# Tuning a minibinder against a NosD beta helix protein

The target is a periplasmic copper-binding protein NosD beta helix domain-containing protein from Altarchaeum, or possibly one domain of it. The binding site lies near the start of the sequence, where two short strands and their surrounding loops offer backbone for a binder's strands to pair with.

Target sequence: MTGDLSNCPGHGIIFGSNNIVLDCQGHTIEGDGSGYSNGIYLNSRQNNTIKNCIIRNFDYGIFLDHSSNNFLTNNTANSNRYGIYLYSSSTNFLTNNPANSNR

Starting minibinder, 79 residues: QRLALLLTFLVPPEGGESRDLLALPRPDDPAERAALARRVAAQLRESAEEQGIENYTVNVYDEEDDGEPVFLVEVVIRR

In silico complex, binder last:
């Protein structure tokens, strides 16, 4: 009944360092549909964990940019333009991350 | 805004220090802004205490990311 992040006018959550575990506990991060936005964004970040997050209504649900050794588990990235997107991001570990109905 | 974050921090080695950073959307309304800052800080302190971390500092700064208002949330852990 709590913990959602609604109507984000830009990015949802931006990781600013390495070695963080973010557990959304099944709560939702939702954009306002304005475009050019990421639900969860990693740029040059390593060894982070993102789990149990529901992400929708962004350009990219979860965007890993030049980021490696991150763990994504049990995230649902639906109704974004792109669900989970990895750019120049090798050696990441993804387990059970449904990404449906995106465009 | 209701935000429920559970963070797990990697504790630095003895004598070391770590700095954990996240950016979150910052509301324009002053009352909502103050309430969110307090809630996030409290949740981060709770996360640190659940891990048994004794020497830490939680700071919340008003910043901008590409012109968008954000809270920059910082947890510094020292051993």
């Amino acid at each position: 009944m709590t913990g959602d992040l609604s109507n984000c006018p830009g990015h949802g959550i931006i990781f600013g360092s390495n070695n963080i575990v973010l557990d959304c506990q099944g709560h939702t991060i939702e954009g306002d549909g304005s475009g050019y936005s990421n639900g969860i964004y990693l740029n040059s970040r390593q060894n982070n964990t993102i789990k149990n997050c529901i992400i929708r209504n962004f350009d990219y649900g979860i965007f890993l940019d030049h980021s490696s050794n991150n763990f994504l588990t049990n995230n649902t990235a639906n109704s974004n333009r792109y669900g989970i997107y990895l750019y120049s991001s090798s050696t990441n570990f993804l387990t059970n991350n449904p990404a449906n109905s995106n465009r | 805004q209701r935000l429920a974050l559970l963070l797990t921090f990697l504790v630095p080695p003895e004598g070391g220090e770590s700095r954990d950073l996240l950016a979150l959307p910052r509301p324009d309304d002053p009352a909502e802004r103050a309430a969110l800052a307090r809630r996030v800080a409290a949740q981060l302190r709770e996360s640190a205490e659940e891990q048994g971390i004794e020497n830490y500092t939680v700071n919340v700064y008003d910043e901008e990311d590409d012109g968008e208002p954000v809270f920059l949330v910082e947890v510094v852990i020292r051993r």

All structures and outcomes here are predictions from a structural model, plausible but unverified by experiment. Each design is made from and compared with the parent sequence, the best so far. Target residues are labelled as such, and all others belong to the binder.

## Design 1: L21Q

Leu21, in the second strand, rests against target Gly16 and hydrogen-bonds through its backbone to target Gly16 and Ser17. How does L21Q change affinity?

Result: Predicted affinity rises, and L21Q is carried forward. Gln21 keeps the same contacts, while Leu22 loses target Ile20. A polar side chain may suit this loop better, but the contacts do not explain the gain.

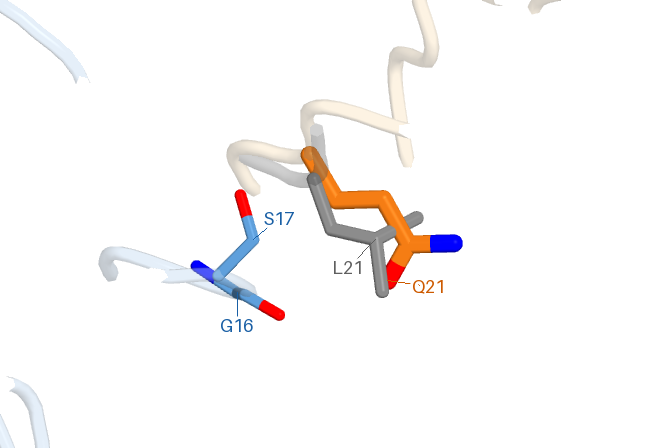
L21Q beside target Gly16 and Ser17, with the old side chain gray, the new one orange and target residues blue. The close-ups each come from a single predicted structure, whose polar contacts are dashed; a bond that most other predictions lack is treated as absent in the text.

## Design 2: T8G

Thr8, in the first strand, touches target Val21 and pairs with its backbone. Does the binder attach better after T8G?

Result: No, it is predicted to attach far less well, and no reliable bound structure emerges. Branched threonine favors strands, whereas flexible glycine probably loosens the pairing.

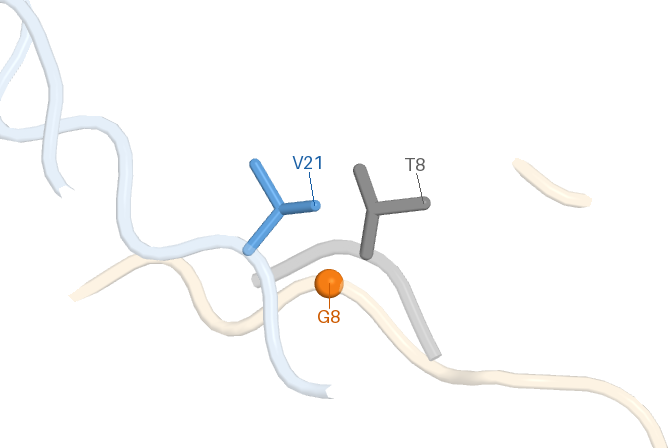
T8G laid onto the parent's pose, with target Val21.

## Design 3: D20Q

Asp20, in the second strand, lies against target Ile20. Does D20Q gain or lose affinity?

Result: It loses much of its predicted affinity, and its placement becomes uncertain. Aspartate's short reach or negative charge may matter, since glutamine has neither.

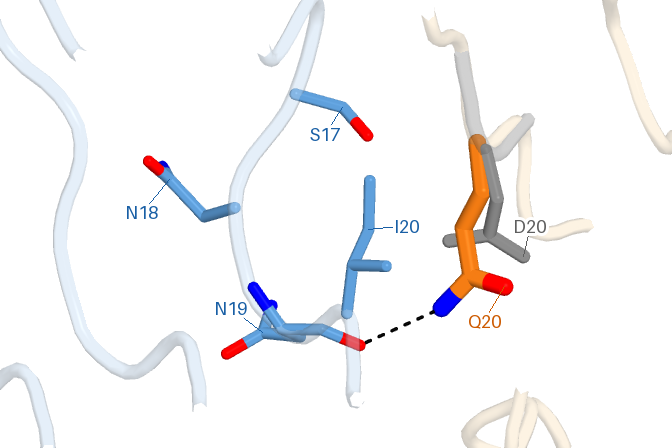
D20Q near target Ser17 through Ile20.

## Design 4: L6Y

Leu6, in the first strand, pairs with the backbone of target Asp23 and touches target Gln25. Would L6Y bind more weakly or more strongly?

Result: Far more weakly, the model predicts, with no convincing complex. The aromatic ring may be too bulky beside the paired strands.

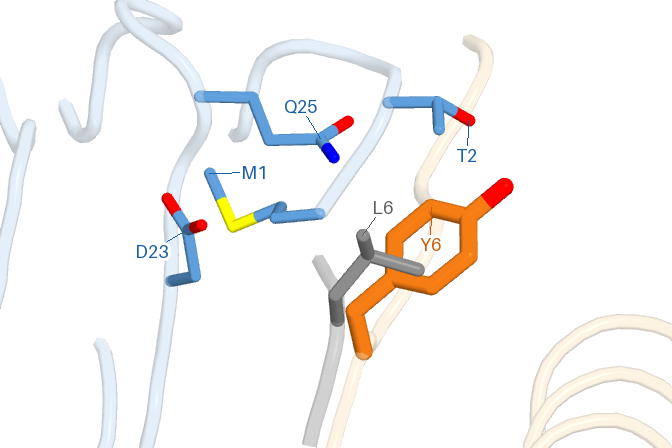
L6Y with target Met1, Thr2, Asp23 and Gln25.

## Design 5: L6G

L6G removes the side chain from that same leucine beside target Asp23 and Gln25. Is this harmful or helpful?

Result: Very harmful to predicted binding, leaving no dependable pose. As at position 8, glycine probably makes the strand too flexible.

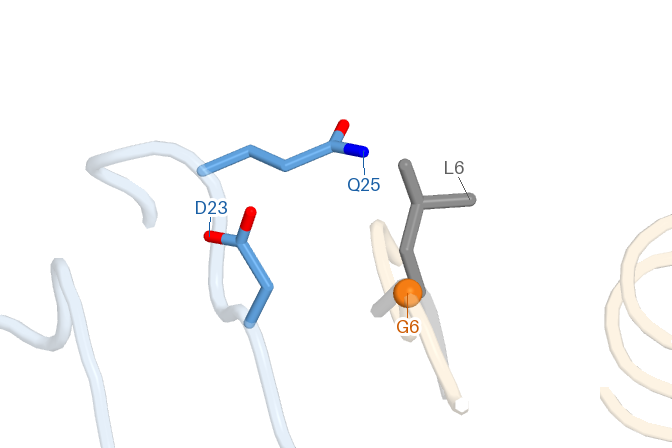
L6G beside target Asp23 and Gln25.

## Design 6: L10Y and P25Y

Loop residue Leu10 touches target Asn19, while Pro25, in the second strand, sits against target Cys8 and Gly12. What happens to affinity when both become tyrosine?

Result: Predicted affinity falls sharply, and the binder cannot be placed with confidence. Either large ring could crowd the target's loops, and this design cannot separate their effects.

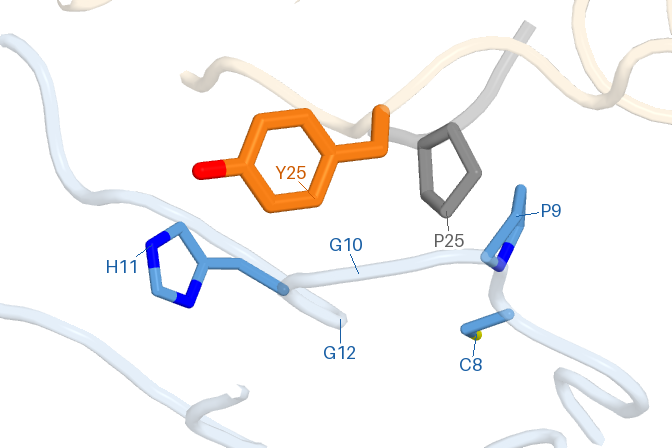
P25Y near target Cys8 through Gly12.

## Design 7: L6P and Q21R

Leu6 pairs with target Asp23, and Gln21 bonds to target Gly16 and Ser17. Does the binder attach better with L6P and Q21R together?

Result: No, modelled attachment is far worse, with no trustworthy pose. Proline lacks the backbone NH used in strand pairing, making it a suspect, though arginine may contribute.

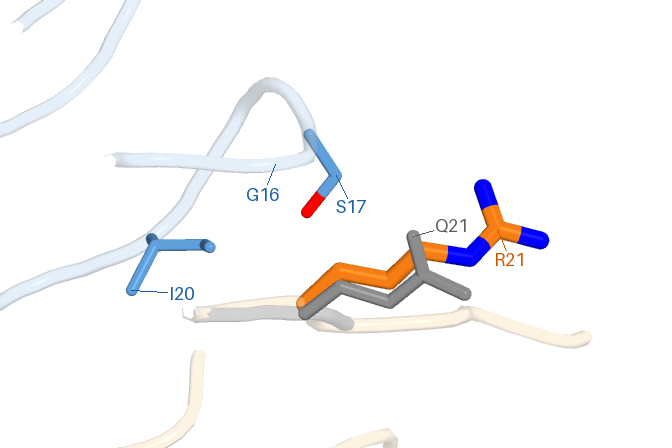
Q21R with target Gly16, Ser17 and Ile20.

## Design 8: A4G

Ala4, in the opening loop, touches target His27 and hydrogen-bonds through its backbone to target Gln25. Does A4G gain or lose affinity?

Result: It gains a great deal of predicted affinity and becomes the parent sequence. The Gly4 backbone bonds to target Gly3, Gln25 and His27. Gln21 adds a backbone pairing with target Ser17, and Leu24 and Leu36 reach target Leu5. Meanwhile, binder Leu5 loses target Leu22, and Leu24 loses target Ile13. Glycine probably lets the loop bend closer to the target.

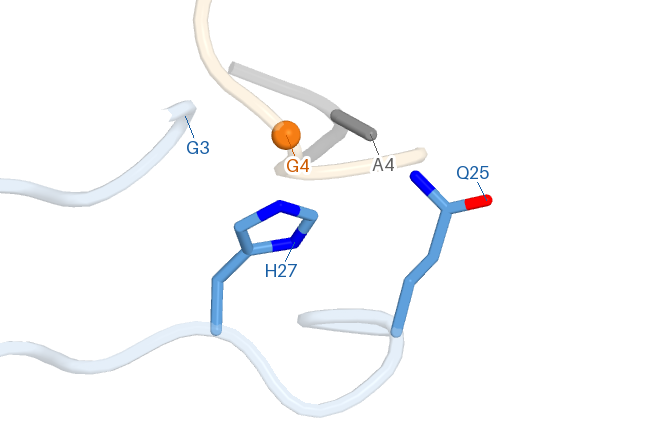
A4G among target Gly3, Gln25 and His27.

## Design 9: G4N

Gly4 now bonds to target Gly3, Gln25 and His27. Would G4N bind more weakly or more strongly?

Result: Much more weakly, by prediction. Asn4 still bonds to target Gly3 and His27, but not to target Gln25. Although Arg2 and binder Leu5 gain contacts, those recently added at target Ser17 and Leu5 disappear, suggesting that the side chain shifts how the binder sits.

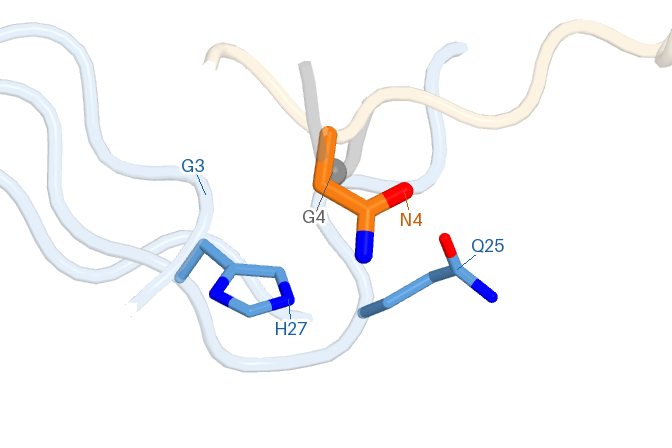
G4N with target Gly3, Gln25 and His27.

## Design 10: L6S and A23I

Leu6 meets target Asp23 and Gln25, while Ala23, in the second strand, touches and pairs with target Ile14. Are L6S and A23I together harmful or helpful?

Result: Helpful to predicted binding, and both are carried forward. Each position keeps its partners. Gln1 gains target Met1, binder Leu5 regains target Leu22, Leu24 moves from target Leu5 to target Ile13, and Asp65 loses target Ile14. Serine may avoid both tyrosine's bulk and glycine's floppiness, and isoleucine favors strands, but neither substitution can be credited alone.

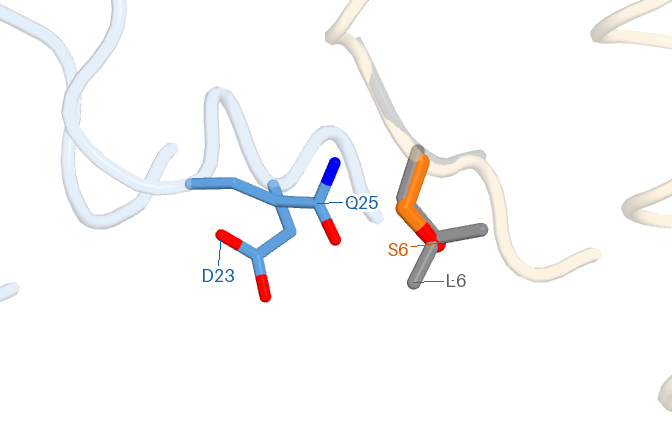
L6S beside target Asp23 and Gln25.

## Design 11: G4N

In the new parent sequence, the Gly4 backbone bonds to target Gly3 and Gln25. How does G4N change affinity here?

Result: Predicted affinity again falls steeply. Asn4 trades those bonds for one to target His27, and Arg39 loses its bond to target Thr2. Extra packing by binder Leu5 and Leu7 apparently cannot compensate.

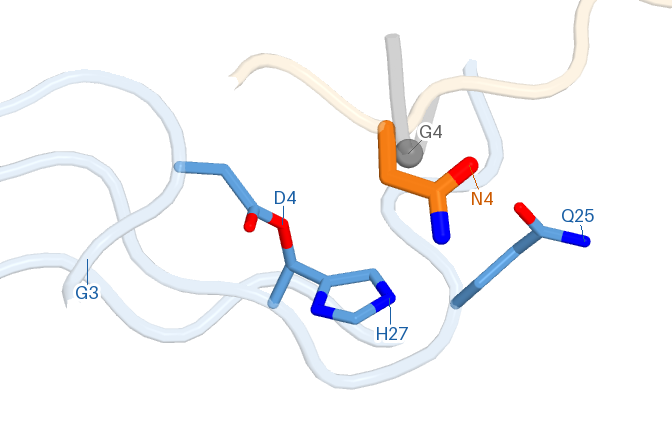
G4N near target Gly3, Asp4, Gln25 and His27.

## Design 12: I23K

Ile23 lies against target Ile14 and pairs with its backbone. Does the binder attach better after I23K?

Result: No, predicted attachment is about as before, so Ile23 stays. Lys23 makes the same contacts, its long hydrocarbon stem perhaps standing in for isoleucine.

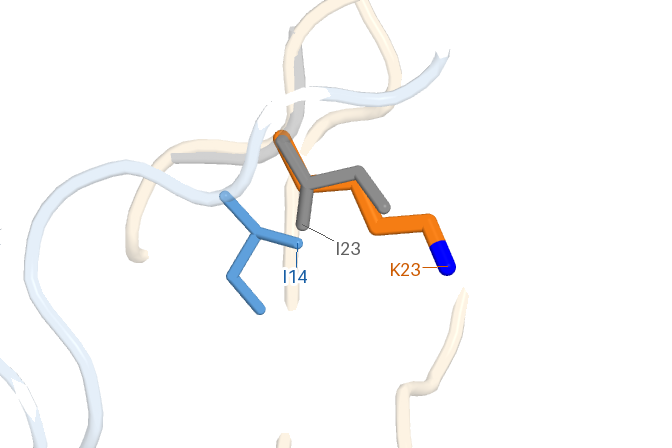
I23K against target Ile14.

## Design 13: Q1L

Gln1, at the binder's tip, touches target Met1. Does Q1L gain or lose affinity?

Result: It loses predicted affinity. Leu1 finds no lasting partner, although Leu7 picks up target Ile20. A polar residue may better suit this chain end.

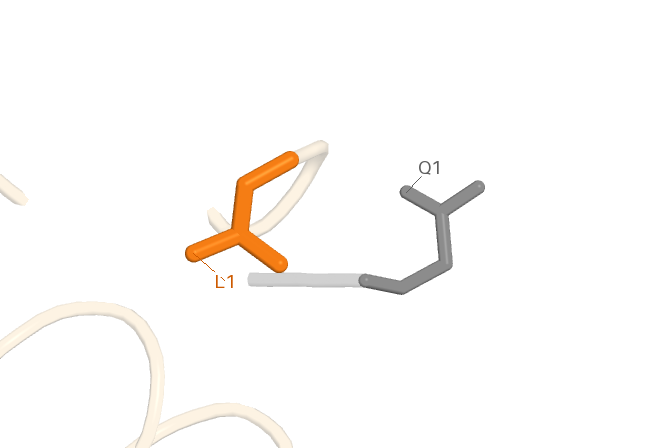
Q1L with the old binder laid onto the new pose and no target residue close enough to draw.

## Design 14: L5Q and E68R

Binder Leu5 nestles against target Leu22 and Cys24, while Glu68, in the fourth strand, only grazes target Pro9 and Gly10. Would L5Q with E68R bind more weakly or more strongly?

Result: Far more weakly, the model predicts, with no settled pose. Putting a polar amide on a hydrophobic patch is a plausible cause, but the charge reversal could also matter.

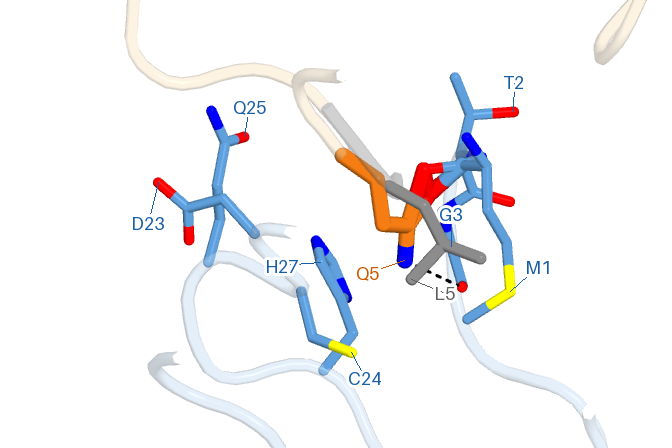
L5Q near target residues including Asp23, Cys24 and Gln25.

## Design 15: L10E

Leu10 rests on target Asn19, just beyond the binder's first strand. Is L10E harmful or helpful?

Result: Harmful to predicted binding. Glu10 keeps the contact and adds a hydrogen bond to target Asn19, while Gln1 loses target Met1. The bond may not repay the cost of drawing a charge out of water.

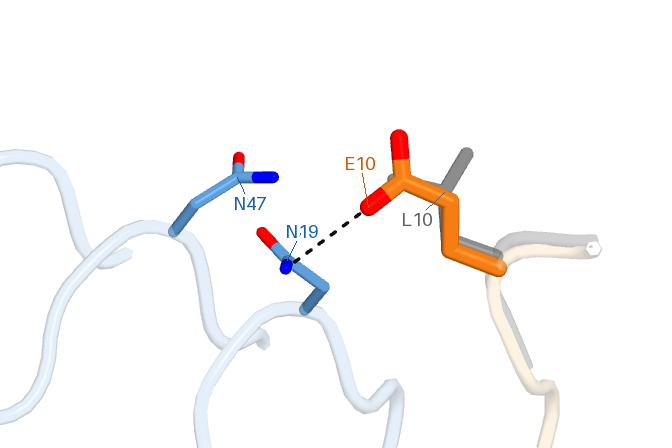
L10E with target Asn19 and Asn47.

## Design 16: D20E

Asp20 touches target Ile20, and D20E lengthens it while keeping its charge. How does affinity change?

Result: Predicted affinity falls. Glu20 retains the contact and bonds to target Ser17, but Gln1 and Arg39 let go of target Met1 and Thr2. Since glutamine also fares poorly, short length seems important here.

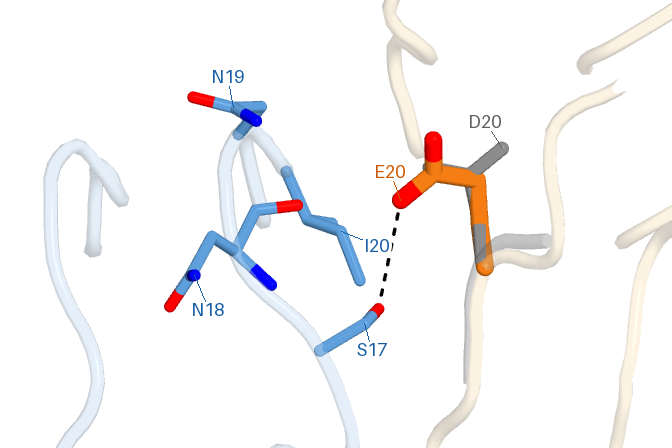
D20E near target Ser17 through Ile20.

## Design 17: P25Y

Pro25 fits against target Leu5, Cys8 and Gly12. Does the binder attach better with P25Y alone?

Result: No, computed attachment is far worse. Tyr25 lies instead along target Pro9, Gly10 and His11, bonding to the histidine, and Leu24 loses target Ile13. The ring probably cannot fit where compact proline does.

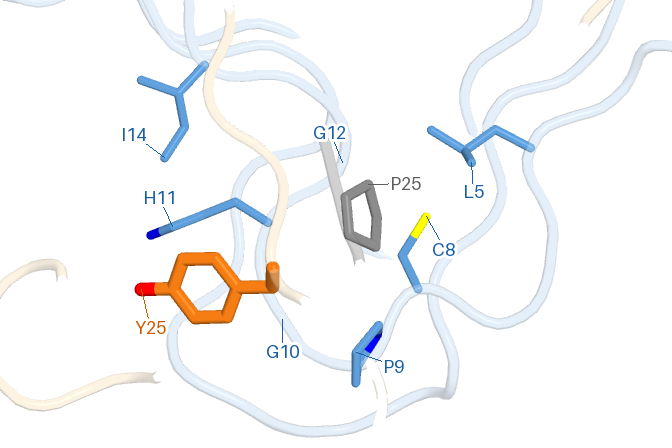
P25Y with target Leu5, Cys8 through Gly12, and Ile14.

## Design 18: G4I

Gly4 holds target Gly3 and Gln25 through its backbone. Does G4I gain or lose affinity?

Result: It loses predicted affinity. Ile4 gives up those bonds and only touches target His27, while Leu7 gains target Ile20. Isoleucine costs less than asparagine, so glycine's backbone freedom probably matters more than size alone.

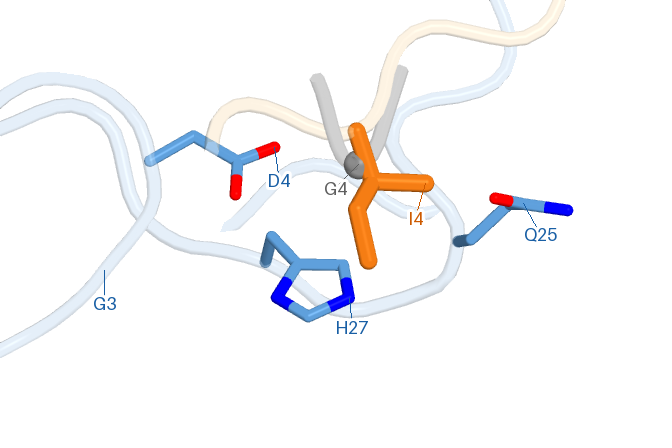
G4I near target Gly3, Asp4, Gln25 and His27.

## Design 19: I77V

Ile77, in the fourth strand, has no consistent contact with the target. Would I77V bind more weakly or more strongly?

Result: Much more weakly, by prediction. Val77 also stays off the interface, yet Gln1, Gly4 and Arg39 lose their links to target Met1, Gln25 and Thr2, respectively, while Leu7 gains target Ile20. The contacts offer no direct cause, though the smaller side chain may alter the binder's own packing.

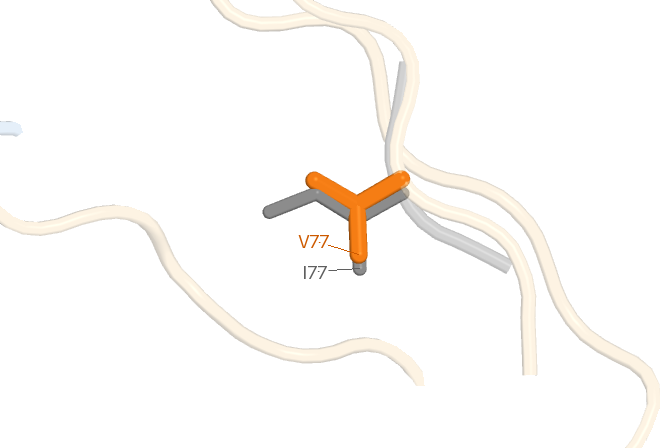
I77V, with no target residue close enough to draw.

## What this target wants from a binder

The best overall is design 10, which carries A4G, L6S, L21Q and A23I. It is predicted to bind far better than the start, with a confidently modelled interface.

Final sequence: QRLGLSLTFLVPPEGGESRDQLILPRPDDPAERAALARRVAAQLRESAEEQGIENYTVNVYDEEDDGEPVFLVEVVIRR

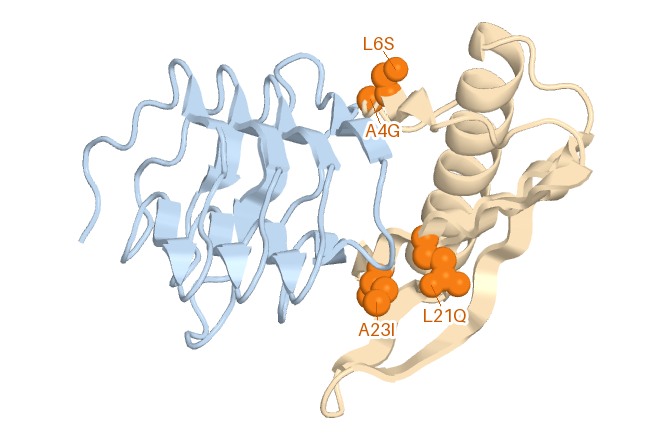
The final complex, with the target pale blue, the binder pale orange and side chains that differ from the start as orange spheres.

The predictions favor backbone pairing along two binder strands. In the first, Ser6 and Thr8 pair with target Asp23 and Val21. Serine or leucine serves at position 6 and threonine at 8, with binder Leu5 and Leu7 covering hydrophobic target Leu22. In the second, polar Gln21 pairs with target Gly16 and Ser17, and isoleucine or lysine at 23 pairs with target Ile14, while binder Leu22 and Leu24 cover target Phe15 and Ile13.

Around these strands, the predictions favor glycine at 4, glutamine at 1, leucine at 10, short aspartate at 20, compact proline at 25 and, away from the interface, isoleucine at 77. They argue against glycine within the first strand, tyrosine at 6 or 25, longer residues at 20, and trading an existing close fit for a new side-chain hydrogen bond.